The target is a 4HBT domain-containing protein from Meloidogyne, and the sequence may cover just one of its domains.

Target sequence: MTATLIDIVTTTALIATPQGRPGVSIDLTINYLAPAKLGETIIIDAWVNKLGKTLGYTSANIYRKSDNTKIVTALHTKAFPIGYNKLI

Starting minibinder: MKIFIRILLPRPLSERERRRAARRLRRWYPRMRRRLRRMGIRIRRFRVEDPDGFIIVSAEDDSDHLEIVWRPRP

This is the structural model for those sequences.
Amino acid sequence: MTATLIDIVTTTALIATPQGRPGVSIDLTINYLAPAKLGETIIIDAWVNKLGKTLGYTSANIYRKSDNTKIVTALHTKAFPIGYNKLI
Amino acid sequence: MKIFIRILLPRPLSERERRRAARRLRRWYPRMRRRLRRMGIRIRRFRVEDPDGFIIVSAEDDSDHLEIVWRPRP
Repeated sequence: MTATLIDIVTTTALIATPQGRPGVSIDLTINYLAPAKLGETIIIDAWVNKLGKTLGYTSANIYRKSDNTKIVTALHTKAFPIGYNKLI
Repeated sequence: MKIFIRILLPRPLSERERRRAARRLRRWYPRMRRRLRRMGIRIRRFRVEDPDGFIIVSAEDDSDHLEIVWRPRP
């Protein structure tokens, strides 16, 4: 569940970025920093660290809304193979 | 569980850039919605708004919210 949600939100950040594209996932690292509690509200921040010609580097953090504790940090690298831009 | 999603942009977008981003996000939305539904996250209404130089993506549901804001990064 966490990995899929990170993939969705970081890809959305890429698409919101000028010249951004959805790309394909090639590396996803997730660090679980604190436990998530059932029924909690979470906030997910996602952003683009660097948008290159062939690679996009993105990040996400997940916070517990009640006390702003960071519970997850993640790095997601996406690739844009040659010719990919014509298909977006 | 309630999920608030914030998309952080590295700089403010021009009006043209916001319009183009909104078009890309609307095109992407059906795929995003399908994946979220498989996770049990339901979005009843999808809106892309651009007041004051940032794009807001919002969902009408009991618990789920998507928001895109400009935020300076280092």

All structures and outcomes here were computed rather than measured, so read any effect on binding as a prediction.

The first design made the change M39L to the starting minibinder, which served as the template. Met39, on the binder's first helix, rested against the target's Met1, Thr4 and Leu5. The design ranked about the same, so the change was not kept. Leucine reached the same residues, suggesting that this patch did not need methionine's sulfur or flexibility.

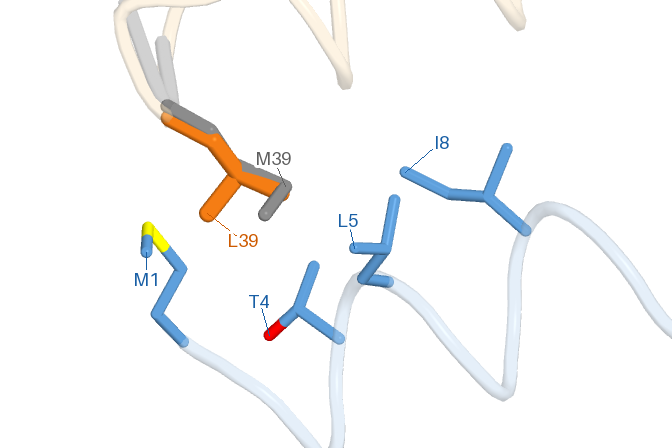
M39L beside target Met1, Thr4, Leu5 and Ile8, with the old side chain in gray, the new one in orange and the target's residues in blue. In every panel, a dashed line is a polar contact in that particular model; the description keeps to bonds found in a majority of the models.

Next came F4T+D64N. Phe4, on the binder's first strand, lay against target Thr41, Ile43 and Lys65, while its backbone hydrogen-bonded to those of Ile42 and Ile44. The binder's loop residue Asp64 had no lasting target contact. The ranking was essentially unchanged. Thr4 kept the backbone bonds but packed only against target Ile43, and Asn64 stayed off the interface. The pairing of strands probably mattered more here than the area covered by the ring.

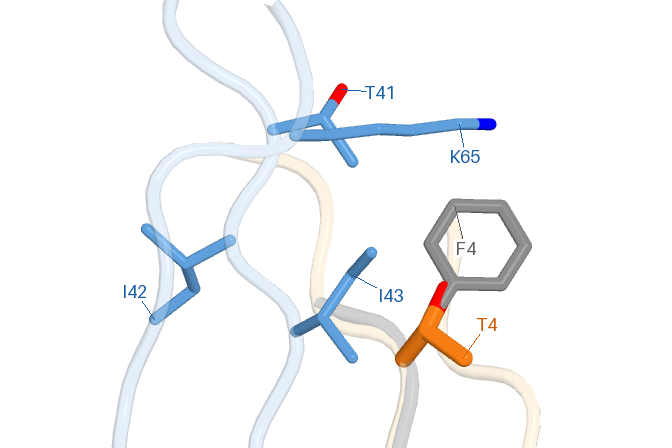
F4T with target Thr41, Ile42, Ile43 and Lys65.

R44P replaced a binder loop arginine that made no consistent contact with the target. This design ranked level with the template. Proline made none either, and the loop apparently accepted both a stiffer backbone and the loss of a positive charge.

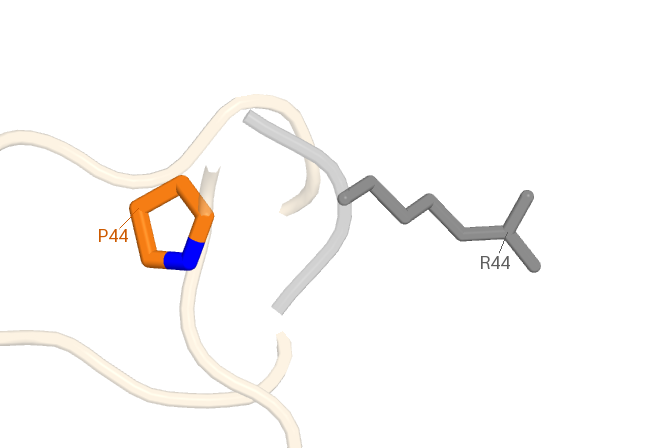
R44P with the old binder overlaid on the new pose and no target residue near enough to draw.

F4R put a long, charged side chain where the binder's phenyl ring had met target Thr41, Ile43 and Lys65. It ranked neither better nor worse. Arg4 lost that packing and sat near the like charge of target Lys65, yet the backbone bonds to Ile42 and Ile44 survived. Such bonds do not involve the side chain, which may explain why even an electrostatically awkward residue was tolerated.

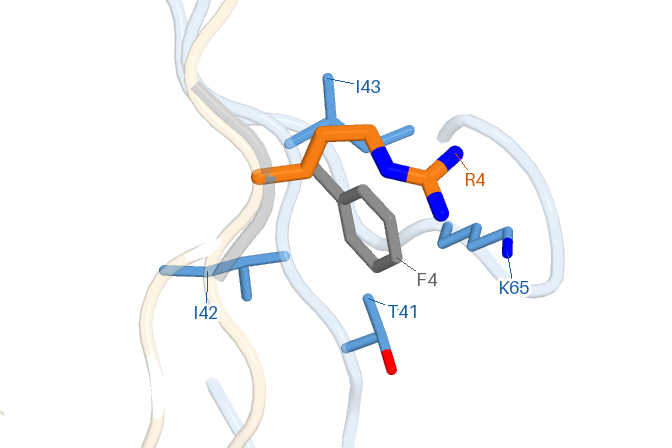
F4R alongside target Thr41, Ile42, Ile43 and Lys65.

R6V+I7F altered neighbors on the same binder strand. Arg6 had packed against target Ile43 and Asp45, formed a salt bridge with Asp45, and paired its backbone with Ile44 and Ala46. Ile7 had touched Thr12 and Ala13 on the target's helix. The design ranked worse and was dropped.

Val6 retained the backbone bonds and touched Asp45, but lost the salt bridge and the Ile43 contact. Phe7 added target Val9 and Ala46 to its contacts, while binder Leu25 lost target Ile15. The missing charge pair or a ring crowding the space between the target's helix and strand could each have been responsible, since neither change was tested alone.

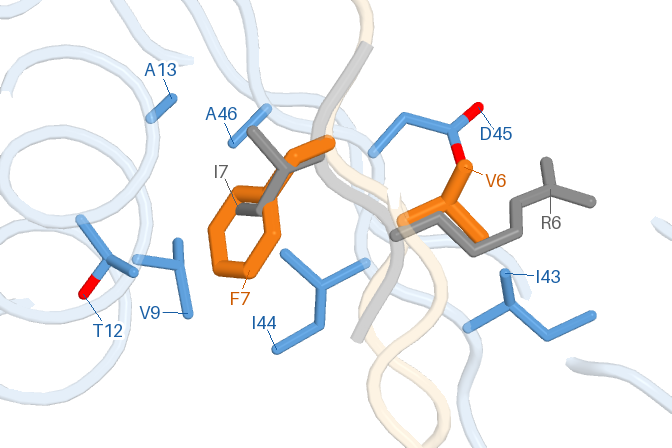
R6V+I7F among target Val9, Thr12, Ala13, Ile43, Asp45 and Ala46.

With M39I, the binder methionine lying against target Met1, Thr4 and Leu5 became a beta-branched residue. The ranking held steady. Isoleucine preserved those contacts just as leucine had, so the site seemed indifferent to the exact shape of a medium-sized hydrophobic side chain.

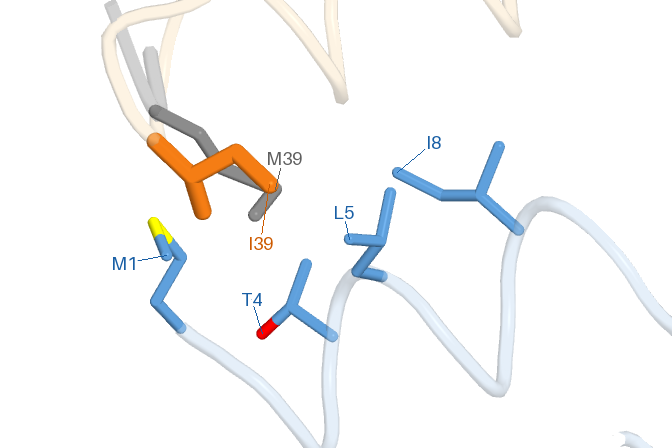
M39I next to target Met1, Thr4, Leu5 and Ile8.

M1D changed the binder's N-terminal residue, which had leaned on target Ile42. The result ranked on a par with the template. Asp1 turned to target Gly39, touching it and hydrogen-bonding to its backbone. At the end of the strand, a polar contact appeared to be a fair trade for a hydrophobic one.

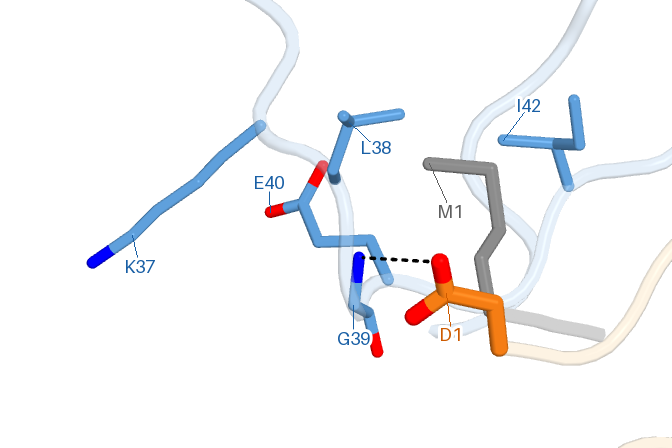
M1D near target Lys37, Leu38, Gly39, Glu40 and Ile42.

R24Y replaced an arginine on the binder's helix that donated hydrogen bonds to the backbone of target Ile15 and Thr17. There was no real shift in rank. Tyr24 settled against target Leu87 and Ile88 instead. Binder Arg20 now bonded to the backbone of target Thr17 and Gly20, binder Arg27 reached Ile88, and binder Trp28 lost target Pro22. Arginine suits the exposed carbonyls at the end of a helix, and Arg20 may have compensated by taking on a similar role.

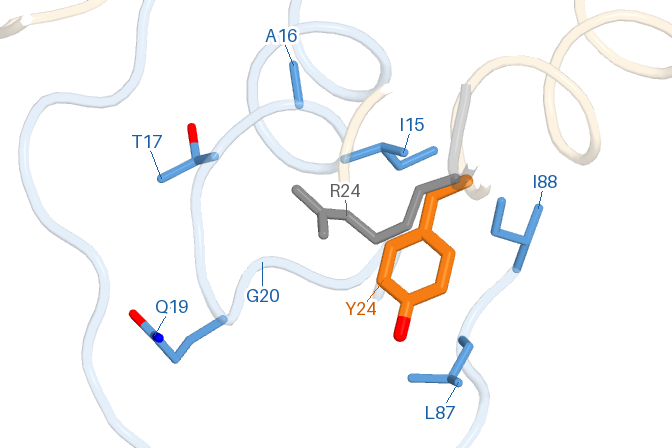
R24Y with target Ile15, Thr17, Gly20, Leu87 and Ile88.

L8M+R73K involved binder residues that both touched target Trp47. Leu8 also contacted target Asp45 and paired its backbone with Ala46. This pair ranked much like the template. Met8 did everything leucine had done, whereas Lys73 had no persistent contact, suggesting that the loop arginine's contact with the tryptophan was dispensable.

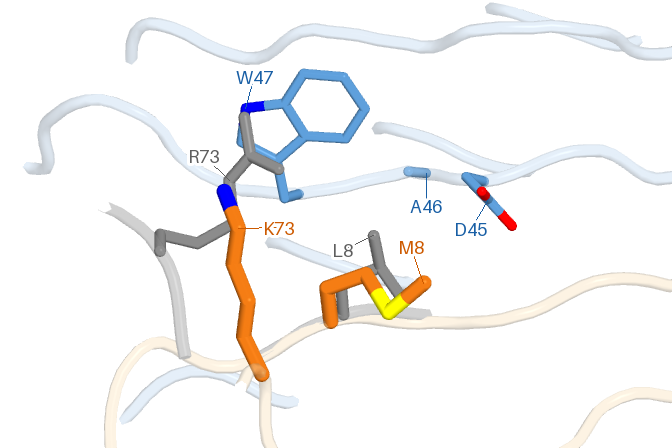
L8M+R73K by target Asp45, Ala46 and Trp47.

I5F+W28N enlarged one binder side chain and shrank another. Ile5, on the strand, had touched target Val9 and Ile44, and Trp28, on the helix, had covered target Thr11, Ile15 and Pro22. The design came out about even. Phe5 kept its partners and added target Leu5, which binder Ile3 also picked up, while Asn28 held only Ile15. Extra packing along the strand might have offset the loss on the helix, or both changes might have mattered little.

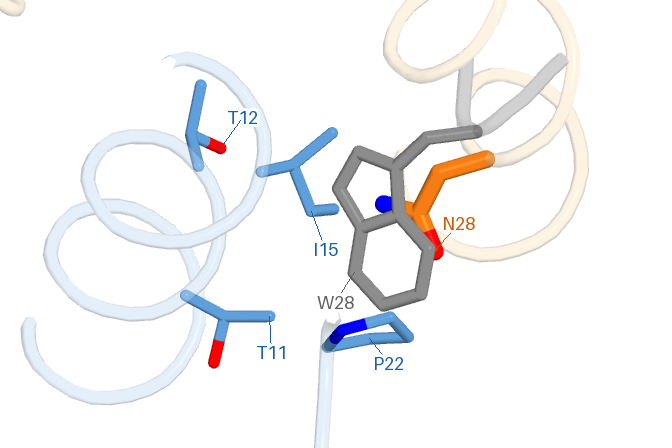
W28N facing target Thr11, Thr12, Ile15 and Pro22.

In I3Y+I5V, both changes fell on the same face of the binder's strand, where Ile3 had met target Ile42 and Ile44, and Ile5 had met Val9 and Ile44. The rank stayed roughly where it was. Tyr3 kept Ile42 and exchanged Ile44 for target Leu5, and the smaller Val5 retained its contacts. This stretch of hydrophobic surface seemed to accommodate a range of sizes.

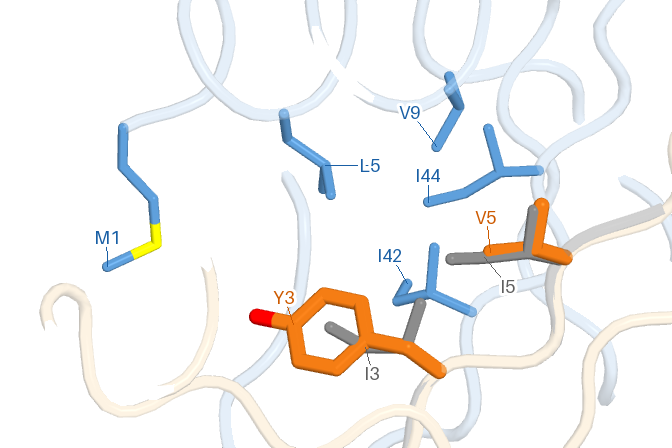
I3Y+I5V against target Met1, Leu5, Val9, Ile42 and Ile44.

F4I+H65D replaced the binder ring lying over target Thr41, Ile43 and Lys65, along with a loop histidine that had no stable target contact. It ranked comparably to the template. Ile4 reproduced the packing and backbone bonds of phenylalanine, in keeping with isoleucine's liking for strands, and Asp65 did not engage the target.

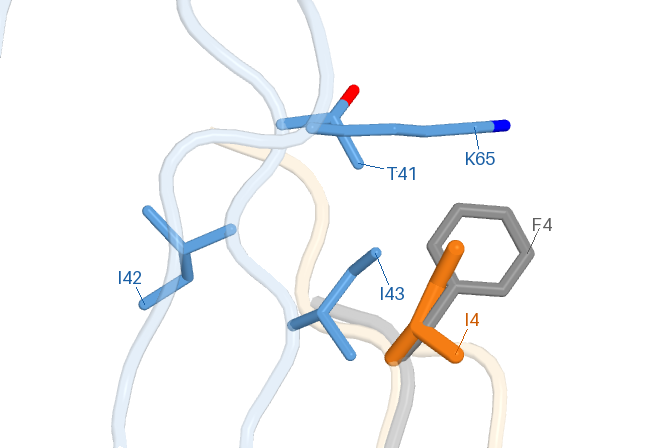
F4I, from F4I+H65D, with target Thr41, Ile42, Ile43 and Lys65.

F4I+R31E combined that same replacement of Phe4 with a charge reversal at Arg31, a binder helix residue without a regular target partner. The ranking hardly moved. Ile4 again kept the old contacts, and Glu31 made none. Binder Trp28 lost target Pro22, and binder Arg35 lost its salt bridge to target Asp7, so neither interaction appeared essential.

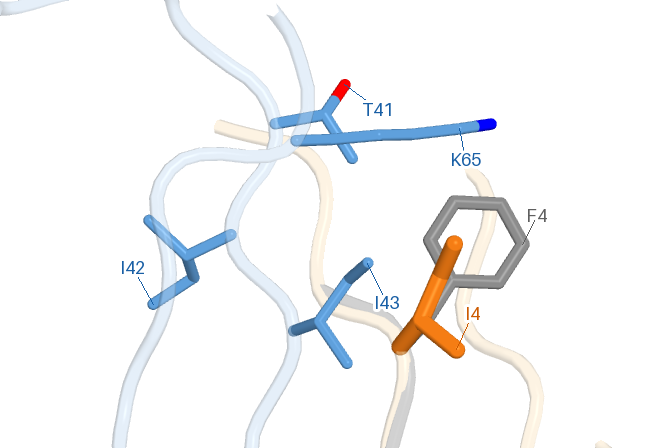
F4I, from F4I+R31E, with target Thr41, Ile42, Ile43 and Lys65.

In K2H+F4W, the binder's Lys2 had touched target Thr41 and paired its backbone with Ile42, next to where Phe4 lay on Thr41, Ile43 and Lys65. The design ranked about equal to the template. His2 behaved like the lysine, and Trp4 kept the backbone bonds and all the packing except Thr41. A larger ring evidently offered no advantage in this combination.

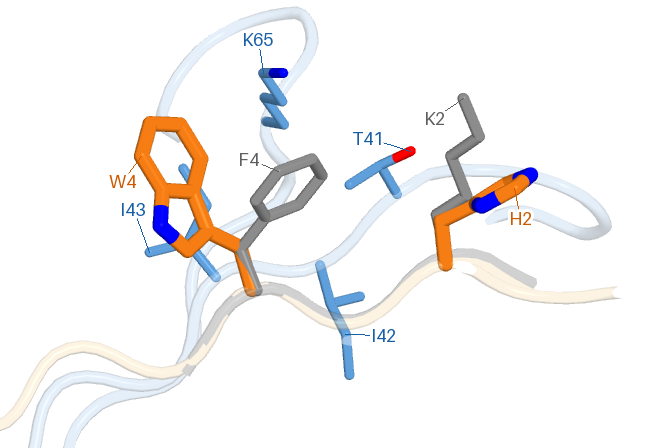
K2H+F4W along target Thr41, Ile42, Ile43 and Lys65.

F4M+L25W changed that same strand phenylalanine together with Leu25, which extended from the binder's helix onto target Ile15 and Ala16. This one ranked worse. Met4 kept the backbone bonds and the Ile43 contact, while Trp25 left both of leucine's partners for target Thr12. Because threonine at position 4 had given the same contacts as methionine without penalty, the likelier cause was an indole too bulky for the leucine's place, although L25W was never tested alone.

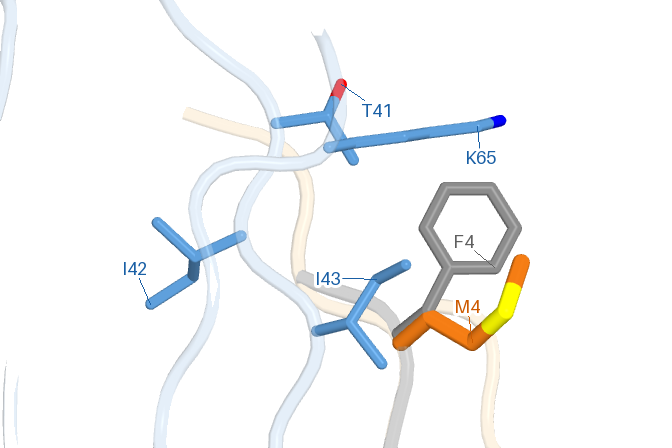
F4M beside target Thr41, Ile42, Ile43 and Lys65.

I7Y+R24F introduced aromatic rings at binder Ile7, which had contacted target Thr12 and Ala13, and at Arg24, which had bonded to the backbone of target Ile15 and Thr17. The design ranked far worse. Tyr7 spread across target Val9, Thr12, Ala13 and Ala46. Phe24 touched Ile15 without the hydrogen bonds, and the binder's Met1 gained contact with the target's Met1.

Both designs with a ring at position 7 had now fallen in rank, whereas tyrosine at 24 had been tolerated. That pointed to crowding at position 7, perhaps aggravated by burying a hydroxyl, though Phe24 could have contributed.

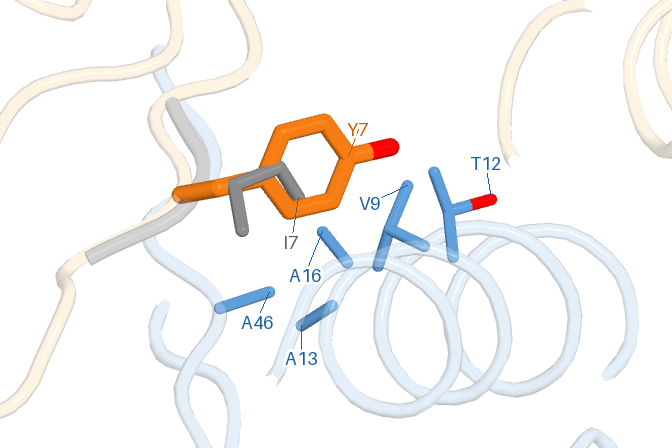
I7Y amid target Val9, Thr12, Ala13, Ala16 and Ala46.

W28H put a smaller, more polar ring in place of the binder tryptophan covering target Thr11, Ile15 and Pro22. It made no appreciable difference to the ranking, and the starting sequence remained the template. His28 still reached Ile15 and Pro22. Together with the earlier asparagine, this suggested that the full indole was not required.

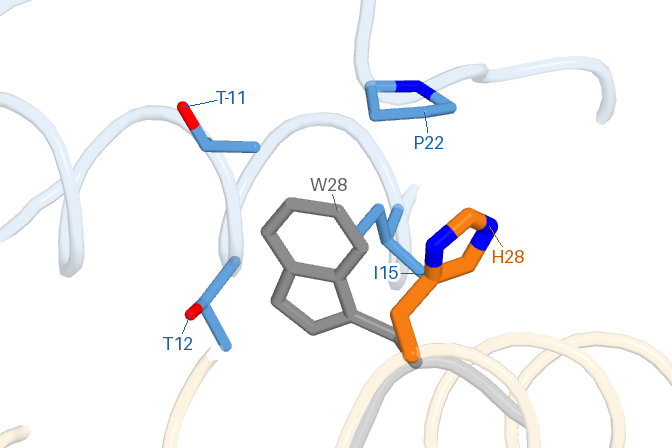
W28H near target Thr11, Thr12, Ile15 and Pro22.

W70P replaced a binder loop tryptophan that had no sustained contact with the target. The design ranked better and became the new template. Pro70 lay against target Tyr32, while binder Phe4 lost target Ile43 and binder Met32 lost target Ile8. Proline often stacks well on aromatic rings and also restricts its own backbone, so the gain may have come from the new contact, a more ordered loop, or both.

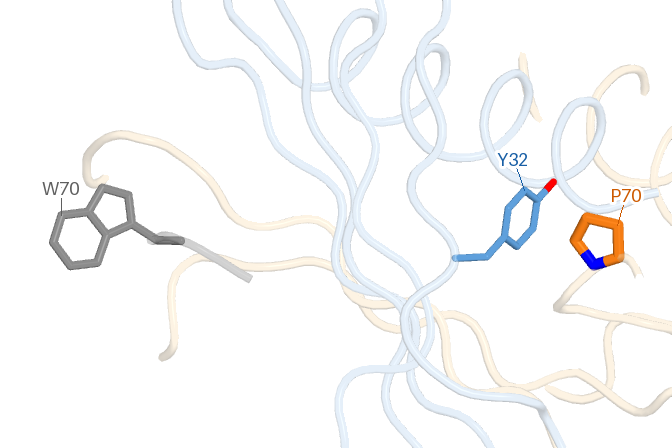
W70P with target Tyr32, the old binder overlaid on the new pose.

E67R+R71H was built on the Pro70 template. There, Glu67 on the binder's fifth strand made a backbone hydrogen bond to target Thr2, and the loop residue Arg71 had no settled contact. The design ranked far better, and both changes were kept.

Neither Arg67 nor His71 touched the target consistently. Elsewhere, binder Phe4 regained target Ile43 and Lys65, and binder Met32 regained Ile8, while binder Lys2, Ile3 and Leu25 lost their packing with target Thr41, Ile44 and Ile15, respectively. These shifts did not explain so large a gain. An effect on the binder's own fold or charge distribution was possible, and neither change could be credited separately.

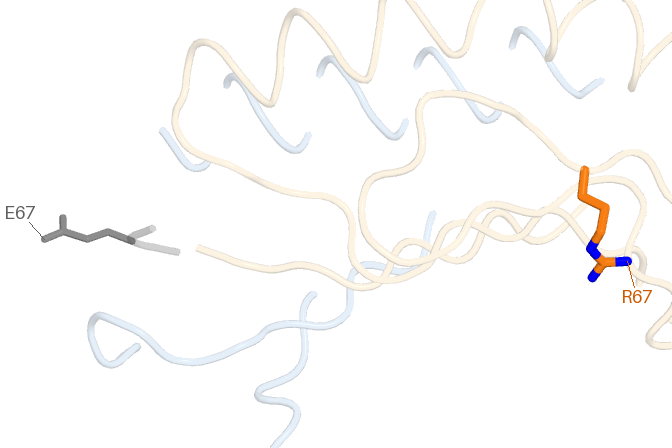
E67R with the old binder superimposed on the new pose and no target residue close enough to show.

The best design overall was therefore E67R+W70P+R71H, which ranked far better than the start and had a confidently predicted interface.

Final sequence: MKIFIRILLPRPLSERERRRAARRLRRWYPRMRRRLRRMGIRIRRFRVEDPDGFIIVSAEDDSDHLRIVPHPRP

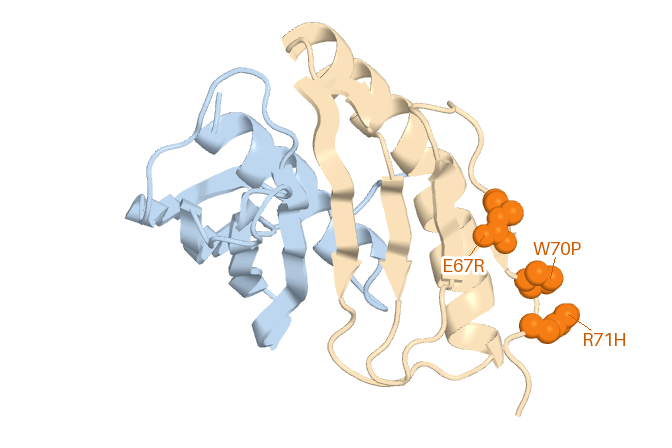
The whole final complex, with the target in pale blue, the binder in pale orange and the side chains that differ from the start as orange spheres.

For this target, the predictions favored a binder strand whose positions 2, 4, 6 and 8 paired through the backbone with target Ile42, Ile44 and Ala46. Position 4 accepted small, large and charged side chains, and positions 3 and 5 took aliphatic or aromatic ones. The safer choices farther along were Arg6 opposite target Asp45, a compact aliphatic residue such as Ile7 against Thr12 and Ala13, and leucine or methionine at 8 beside Trp47.

On the binder's helix, the favored design had Leu25 against target Ala16, hydrophobic Met32 and Leu36 over Ile8, and Arg24 bonding to the backbone from Ile15 to Thr17. Methionine, leucine and isoleucine all served at 39, and position 28 tolerated smaller residues. The predictions argued against aromatic bulk at 7 and 25, and possibly against removing the Arg6 salt bridge, though all of that evidence came from paired changes. The predicted gains came from the binder's C-terminal region, with proline at 70 against target Tyr32 and the Arg67 and His71 pair, whose benefit appeared to be indirect.